Client: How does this 73-residue minibinder sit on its target, a DUF937 domain-containing protein from Cyanobacteriota?

Target: MTTVTPDEITQAHSALTSDPNAIAALKVIEECEGNLEDAFEVLMVESGAEEEGNRQGFGTSLEQFAKKCRDVICQEDFQEEFVDGLSRDLLNALVPVVTAQLAMMGNLPAALAIPVVMYVLKRGVKRFCKSADGES

Starting design: SEKLRKIDEYERRLEEIADDPAKIEALMKEFVAEMGADKKMVDKLLALSKDRPRFRYLMGKRILELERQKVLQ

This is the structural model for those sequences.
């Protein structure tokens, strides 16, 4: 279970101010009291992506979808710093690449990228990428 | 405006039963029948929250918000 605080939600809003998909996703995250897994499941159900996740065998698992974005997340440039909290620069760098990857996986909606990126940042990009290296 | 007033009334009723998942389910089914909300979507959101009373209340609020967004569209 990965939970973001109200301050972290505010930071994400500030970093992604003009992205309507980010605004919509952050609203759901806030409504789920910062629980990223719950918000991801809600977004999957509301967008109809849950059916594609079930077809692929992932269900609505945030962790499984994040692992499928490993190659675009785990670039050297994104792993250079240990960060306390949600980095504005990393949010702005990772959201577009995860959005593109989700679209390639099955035309998955852009809003799903938000909880995926926030999940990865809460774990730390280096930590996430080390655990993902054993799974391709 | 009248649809929005009805949604506000359902929100008030939801707050009164926030701790009772079975009453929340019944209220949301009444909401679907009266307002014509997407039954399949509502059933799926209620299913996500089946075992978690706080999450069920949050899904009740989300169901009302989805319908409010449709009205404002």
């Amino acid at each position: 279970m990965t939970t973001v605080t109200p301050d972290e939600i505010t930071q994400a809003h500030s970093a992604l101010t003009s992205d309507p998909n980010a605004i919509a996703a952050l609203k759901v995250i806030e409504e789920c009291e910062g629980n990223l897994e719950d918000a991801f499941e809600v977004l999957m159900v509301e967008s109809g992506a849950e059916e594609e996740g079930n077809r692929q065998g992932f269900g609505t698992s945030l962790e499984q979808f994040a692992k499928k974005c490993r190659d675009v997340i785990c670039q050297e440039d994104f792993q250079e710093e240990f960060v306390d909290g949600l980095s504005r620069d990393l949010l702005n760098a990772l959201v577009p690449v995860v959005t593109a990857q989700l679209a390639m996986m099955g035309n998955l909606p852009a809003a799903l990228a938000i909880p995926v990126v926030m999940y990865v940042l809460k774990r730390g990009v280096k930590r996430f990428c080390k655990s993902a290296d054993g799974e391709s | 405006s009248e649809k929005l007033r009805k949604i506000d009334e359902y929100e008030r009723r939801l707050e009164e039963i926030a701790d009772d998942p079975a009453k929340i389910e019944a209220l949301m089914k009444e909401f679907v029948a009266e307002m014509g909300a997407d039954k399949k979507m509502v059933d799926k959101l209620l299913a996500l929250s089946k075992d978690r009373p706080r999450f069920r209340y949050l899904m009740g609020k989300r169901i009302l918000e989805l319908e409010r967004q449709k009205v404002l569209q």

Consultant: Its third and fourth helices lie against a largely helical, acidic surface. Binder M41, L45, L48, F55 and M59 cover the target's V42 and V45, while lysines and arginines pair with the surrounding carboxylates. All structures and outcomes here are computed, with no measurements behind them.

Client: Trial 1 makes two binder swaps, L45G and R62F. L45 rests on target V45, and R62 pairs with target E31 and E46. How does affinity change?

Consultant: It is predicted to fall sharply, and no reliable pose emerges. Glycine removes a side chain and can loosen a helix, while phenylalanine cannot form salt bridges. Either could be responsible.

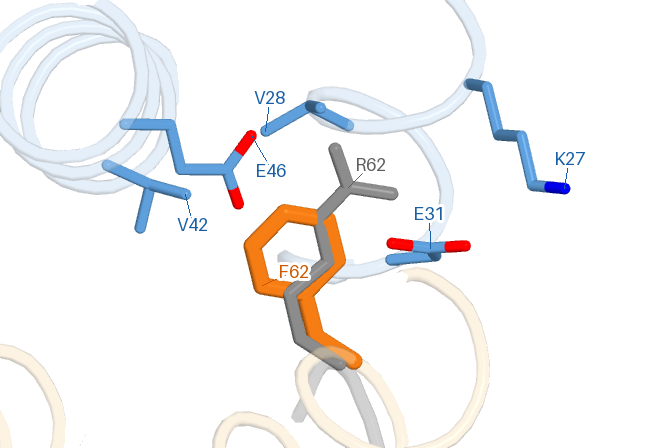
R62F, laid onto the earlier pose near target K27, V28, E31, V42 and E46, with the old side chain gray, the new orange and the target's residues blue. Here and below, any dashes link polar atoms that lie close in one sampled model; only those that persist from model to model count as bonds in the text.

Client: Trial 2 is L66R, in helix 4, where leucine leans on target E46. Is binding gained or reduced?

Consultant: Reduced, in the prediction. Arginine forms a salt bridge with that glutamate, but binder E65 loses its hold on target K27. The new pair apparently doesn't repay the loss.

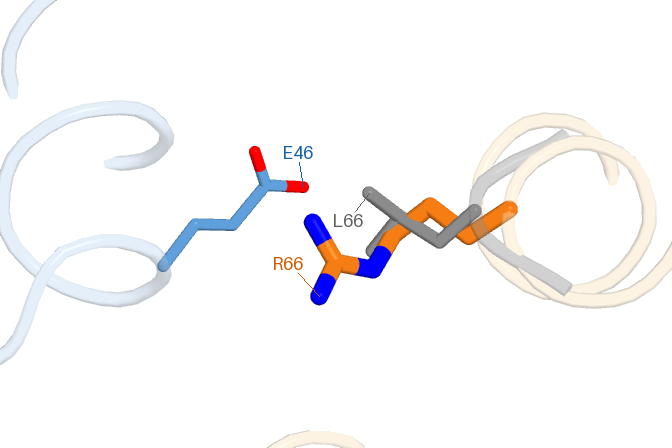
L66R beside target E46.

Client: Trial 3 combines R54Q and F55V. R54 pairs with target E33, and F55 lies against target D38 and V42. Would you classify binding as increased, decreased or unchanged?

Consultant: Greatly decreased, as modelled. Q54 only grazes target E33, V55 now touches that residue instead of the ring's former partners, and neighboring contacts shift. Losing charge and bulk together probably unsettles the fit.

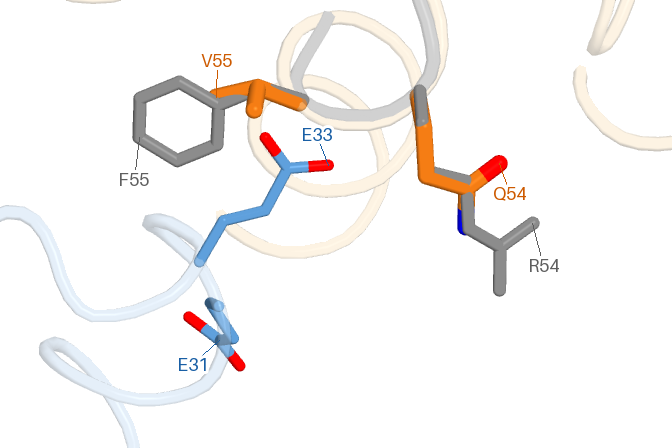
F55V and R54Q near target E31 and E33, with the old binder laid onto the new pose.

Client: Trial 4 is L45M alone, at the helix 3 contact with target V45. Should we consider it a downgrade from the running best?

Consultant: Yes, a large predicted downgrade, with no dependable placement. Methionine is also hydrophobic, so leucine's branched shape may be what matters.

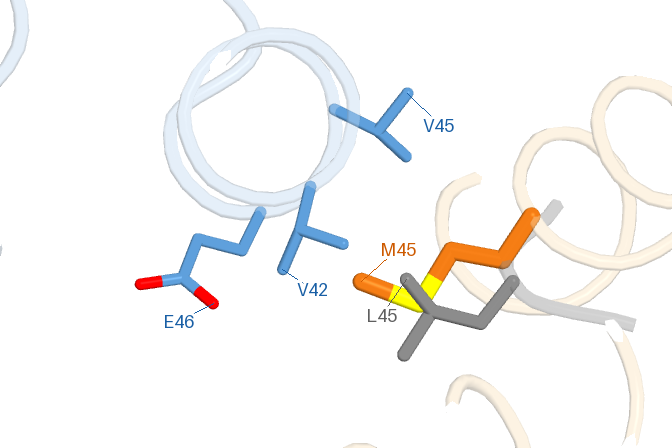
L45M near target V42, V45 and E46.

Client: Trial 5 brings R52Y and F55W. Loop residue R52 pairs with target D38, and F55 touches target D38 and V42. Would these disrupt binding?

Consultant: Yes, the expected disruption is severe. Y52 hydrogen-bonds to the target's D38 and C32 backbone, and W55 meets target C32 and V42. However, binder L48 leaves both target valines, and the salt bridges from binder positions 52 and 54 disappear. The bulky rings may displace more useful contacts than they add.

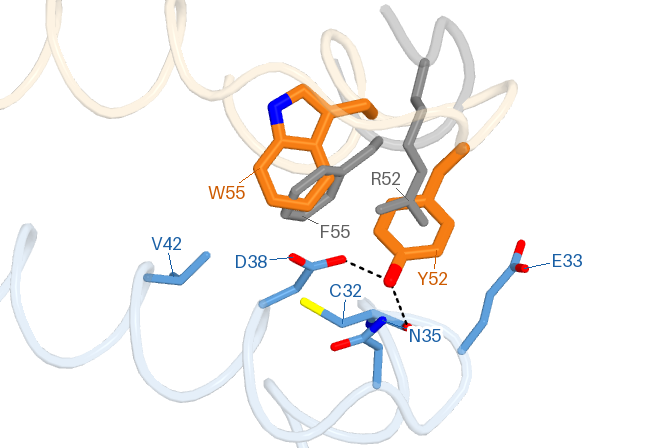
R52Y and F55W near target C32, E33, N35, D38 and V42, with the old binder laid onto the new pose.

Client: Trial 6 has K44M and R54V. K44 touches target V45 and pairs with target E50 and E51; R54 pairs with target E33. Is this a poorer binder than the running best?

Consultant: Yes, it is predicted to be far poorer, and its pose is uncertain. Removing positive charges at both ends of an acidic site is a plausible cause.

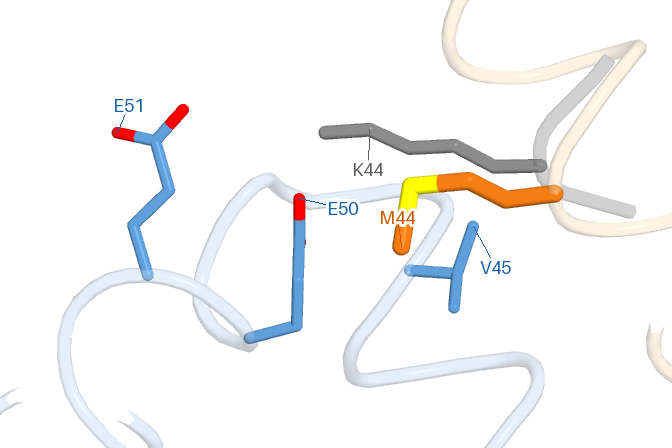
K44M near target V45, E50 and E51.

Client: Trial 7 is L45N, again replacing the leucine on target V45. What happens to affinity?

Consultant: Computed affinity drops steeply, with no convincing pose. A polar amide probably suits this hydrophobic spot poorly, though the methionine result suggests shape counts too.

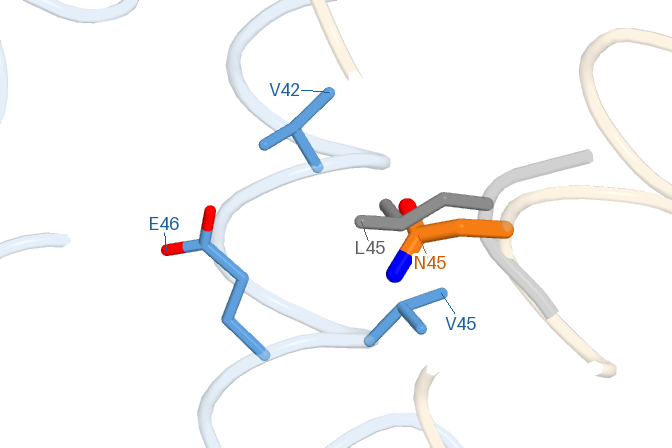
L45N near target V42, V45 and E46.

Client: Trial 8 makes Q69E and V71I in helix 4. Q69 just brushes target K27, and V71 has no lasting target contact. Do we gain or lose binding?

Consultant: We gain, by prediction, and both swaps enter the running best. E69 forms a salt bridge with target K27, which also now lies near the similarly charged binder R62. I71 makes no steady contact. The new pair is the likelier explanation, but neither swap is tested alone.

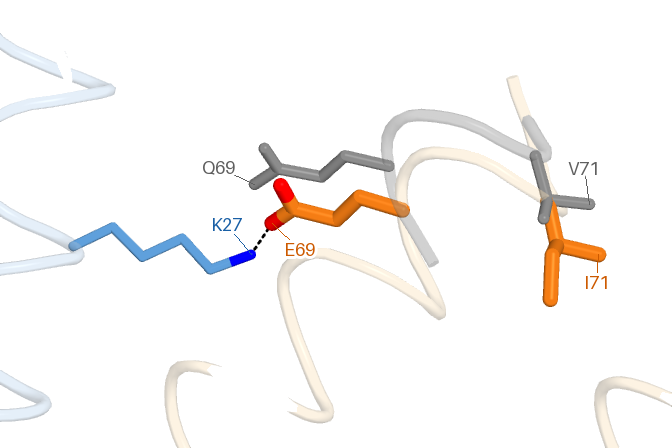
Q69E and V71I, with target K27.

Client: Trial 9 is A18E, in a loop with no stable target contact. Is binding increased, decreased or unchanged?

Consultant: Predicted binding is increased, so A18E is carried forward. The glutamate also stays off the target, and the contacts don't explain the gain.

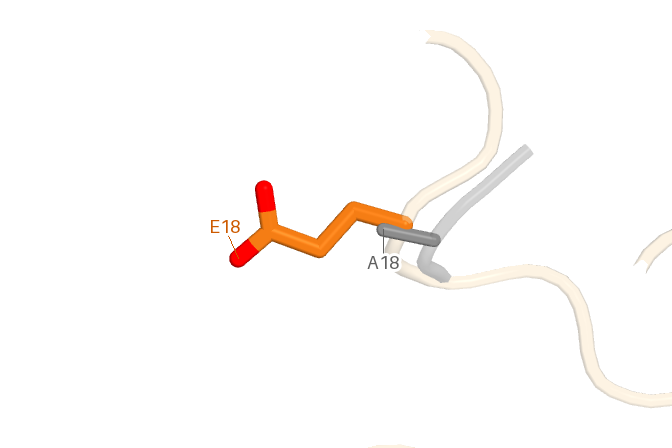
A18E, with no target residue close enough to draw.

Client: Trial 10 pairs F55D with L72A. F55 sits on target D38 and V42, while L72 has no regular target partner. Is that a downgrade?

Consultant: Yes, a major one in the predictions, leaving no trustworthy pose. Aspartate would remove hydrophobic cover and bring negative charge near target D38, although L72A may contribute.

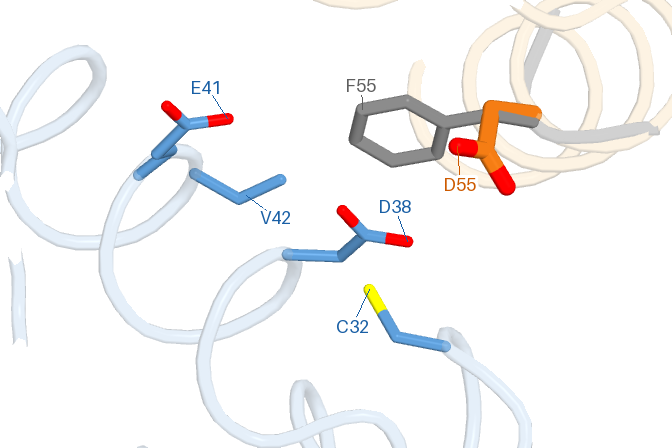
F55D, laid onto the earlier pose near target C32, D38, E41 and V42.

Client: Trial 11 is L48R, in helix 3. The leucine spans target E41, V42 and V45. Would binding be disrupted?

Consultant: Yes, badly, as modelled. Arginine pairs with target E41 and E50 and hydrogen-bonds to target T60, but doesn't touch target V42. Binder M41 also leaves target V45. Polar contacts seem a poor substitute for covering the valines.

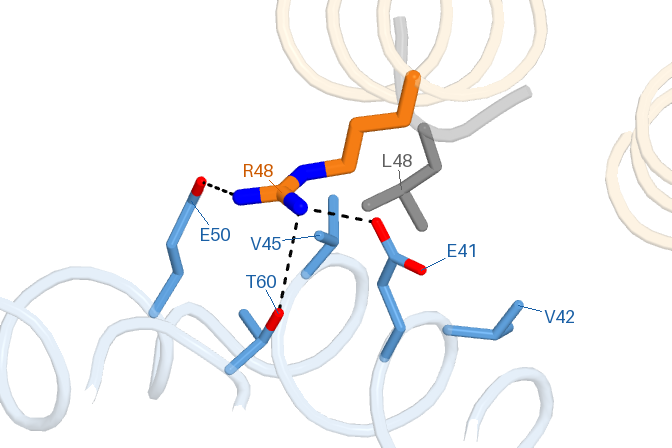
L48R among target E41, V42, V45, E50 and T60.

Client: Trial 12 tries R54K and F55N, at the salt bridge to target E33 and the ring on target D38 and V42. Does it bind more poorly than the running best?

Consultant: Yes, predicted binding is far poorer, with no settled pose. Lysine keeps the charge, so I suspect the lost ring, but the two effects aren't separated.

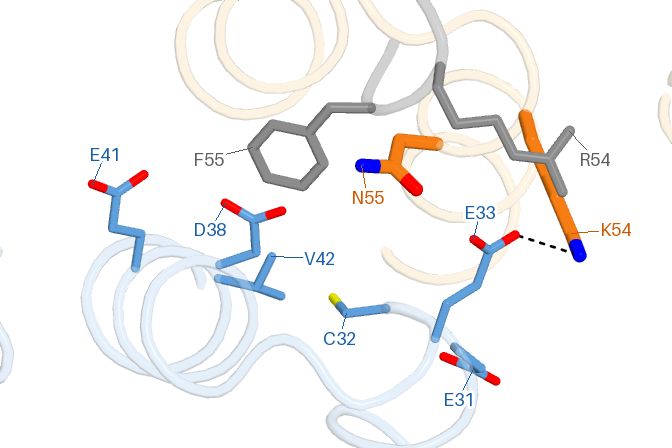
F55N and R54K near target E31, C32, E33, D38, E41 and V42.

Client: Trial 13 combines M41R and L48K. M41 touches target V45 and E46; L48 covers target E41, V42 and V45. How does affinity respond?

Consultant: It is expected to fall a long way. R41 keeps only target V45, and K48 pairs with target E50 while giving up target V42. As with L48R, charge probably cannot replace hydrophobic packing here.

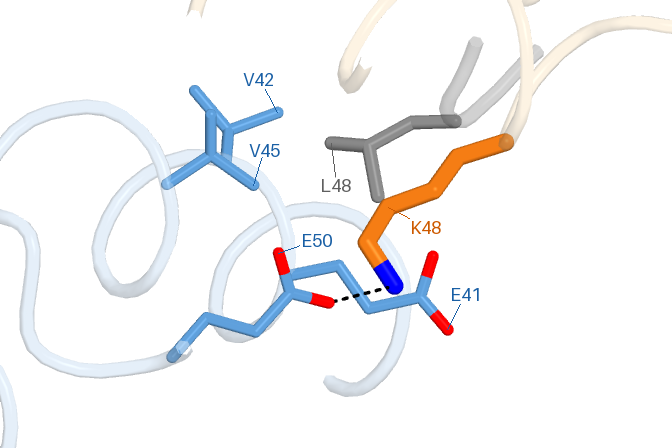
L48K near target E41, V42, V45 and E50.

Client: Trial 14 makes P53V and R56H, early in helix 4, where neither residue consistently touches the target. Is binding gained or reduced?

Consultant: Gained, according to the prediction, and both join the running best. Neither new residue engages the target, and binder M41 loses contact with target V45, so the contacts offer no explanation. An effect on the helix's shape is conceivable.

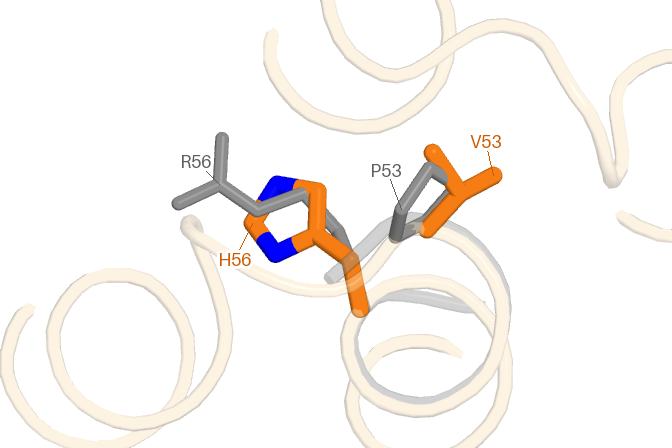
P53V and R56H, with no target residue close enough to draw.

Client: Trial 15 is E65D. This helix 4 glutamate lies against target K27 and forms a salt bridge with it, close to target E31. How would you classify the effect?

Consultant: Modelled binding is decreased. Aspartate keeps the salt bridge and the acidic neighbor but loses the packing, probably because it is one carbon shorter.

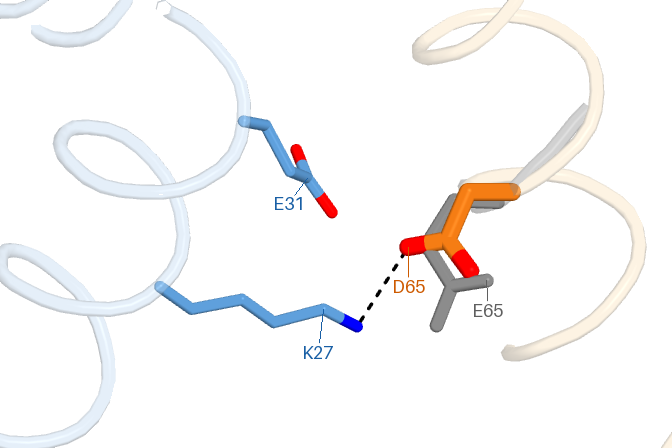
E65D near target K27 and E31.

Client: Trial 16 makes R62E and E69R. R62 pairs with target E31 and E46 near target K27, the partner of binder E69. Should this count as a downgrade?

Consultant: Yes, the computed loss is large. E62 now faces two glutamates and R69 faces a lysine. Repulsion likely outweighs the packing that helix 3 gains elsewhere.

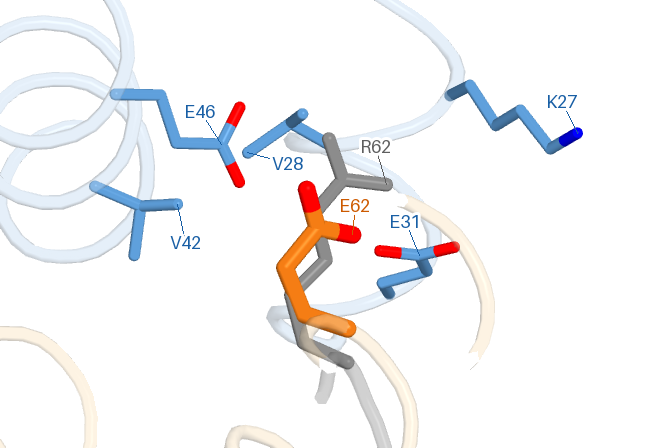
R62E near target K27, V28, E31, V42 and E46.

Client: Trial 17 has L58R and R62K. L58 rests on target C32 and E33, and R62 bridges target E31 and E46. Would these swaps disrupt binding?

Consultant: Yes, predicted binding suffers greatly. K62 keeps both bridges and R58 adds one to target E33, yet binder L48 loses target V42 and binder E65 no longer lies against target K27. The lost packing may be the cause, and it can't be assigned to either swap.

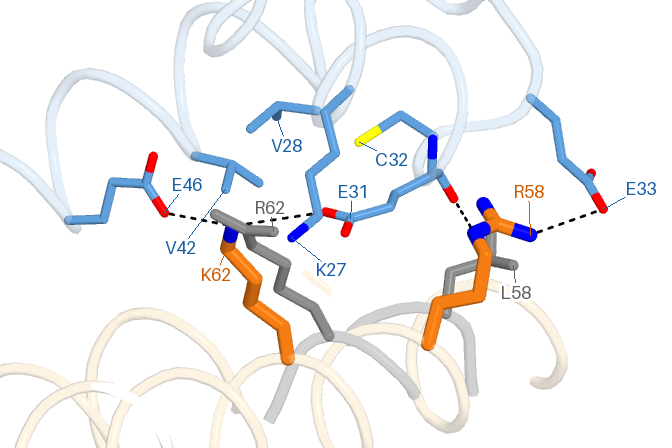
R62K and L58R near target K27, V28, E31, C32, E33, V42 and E46.

Client: Which design is best overall?

Consultant: The one carrying A18E, P53V, R56H, Q69E and V71I. It is predicted to bind far better than the start, with a confidently modelled interface.

Final design: SEKLRKIDEYERRLEEIEDDPAKIEALMKEFVAEMGADKKMVDKLLALSKDRVRFHYLMGKRILELEREKILQ

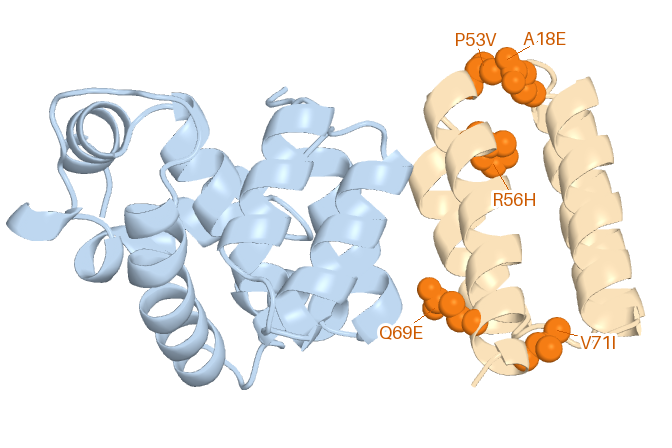
The final complex, with the target pale blue, the binder pale orange and the side chains that differ from the start as orange spheres.

Client: So what does this target want from a binder?

Consultant: The predictions favor a hydrophobic center, with binder L48, F55 and M59 over the target's V42 and V45 patch, flanked by binder M41, L58 and L66. They also favor leucine at binder position 45, although it makes no steady target contact in the final design.

Around that center, they favor matched charges: binder K44 with target E50, binder R52 with target D38, binder R54 with target E33, and binder R62 with target E31 and E46. Target K27 is best met by glutamates at binder positions 65 and 69.

They argue against removing or reversing those charges, shortening binder E65, or putting charged residues in place of the interface leucines, even when a new salt bridge results. Every variant replacing binder F55 also fares much worse, though always alongside another swap.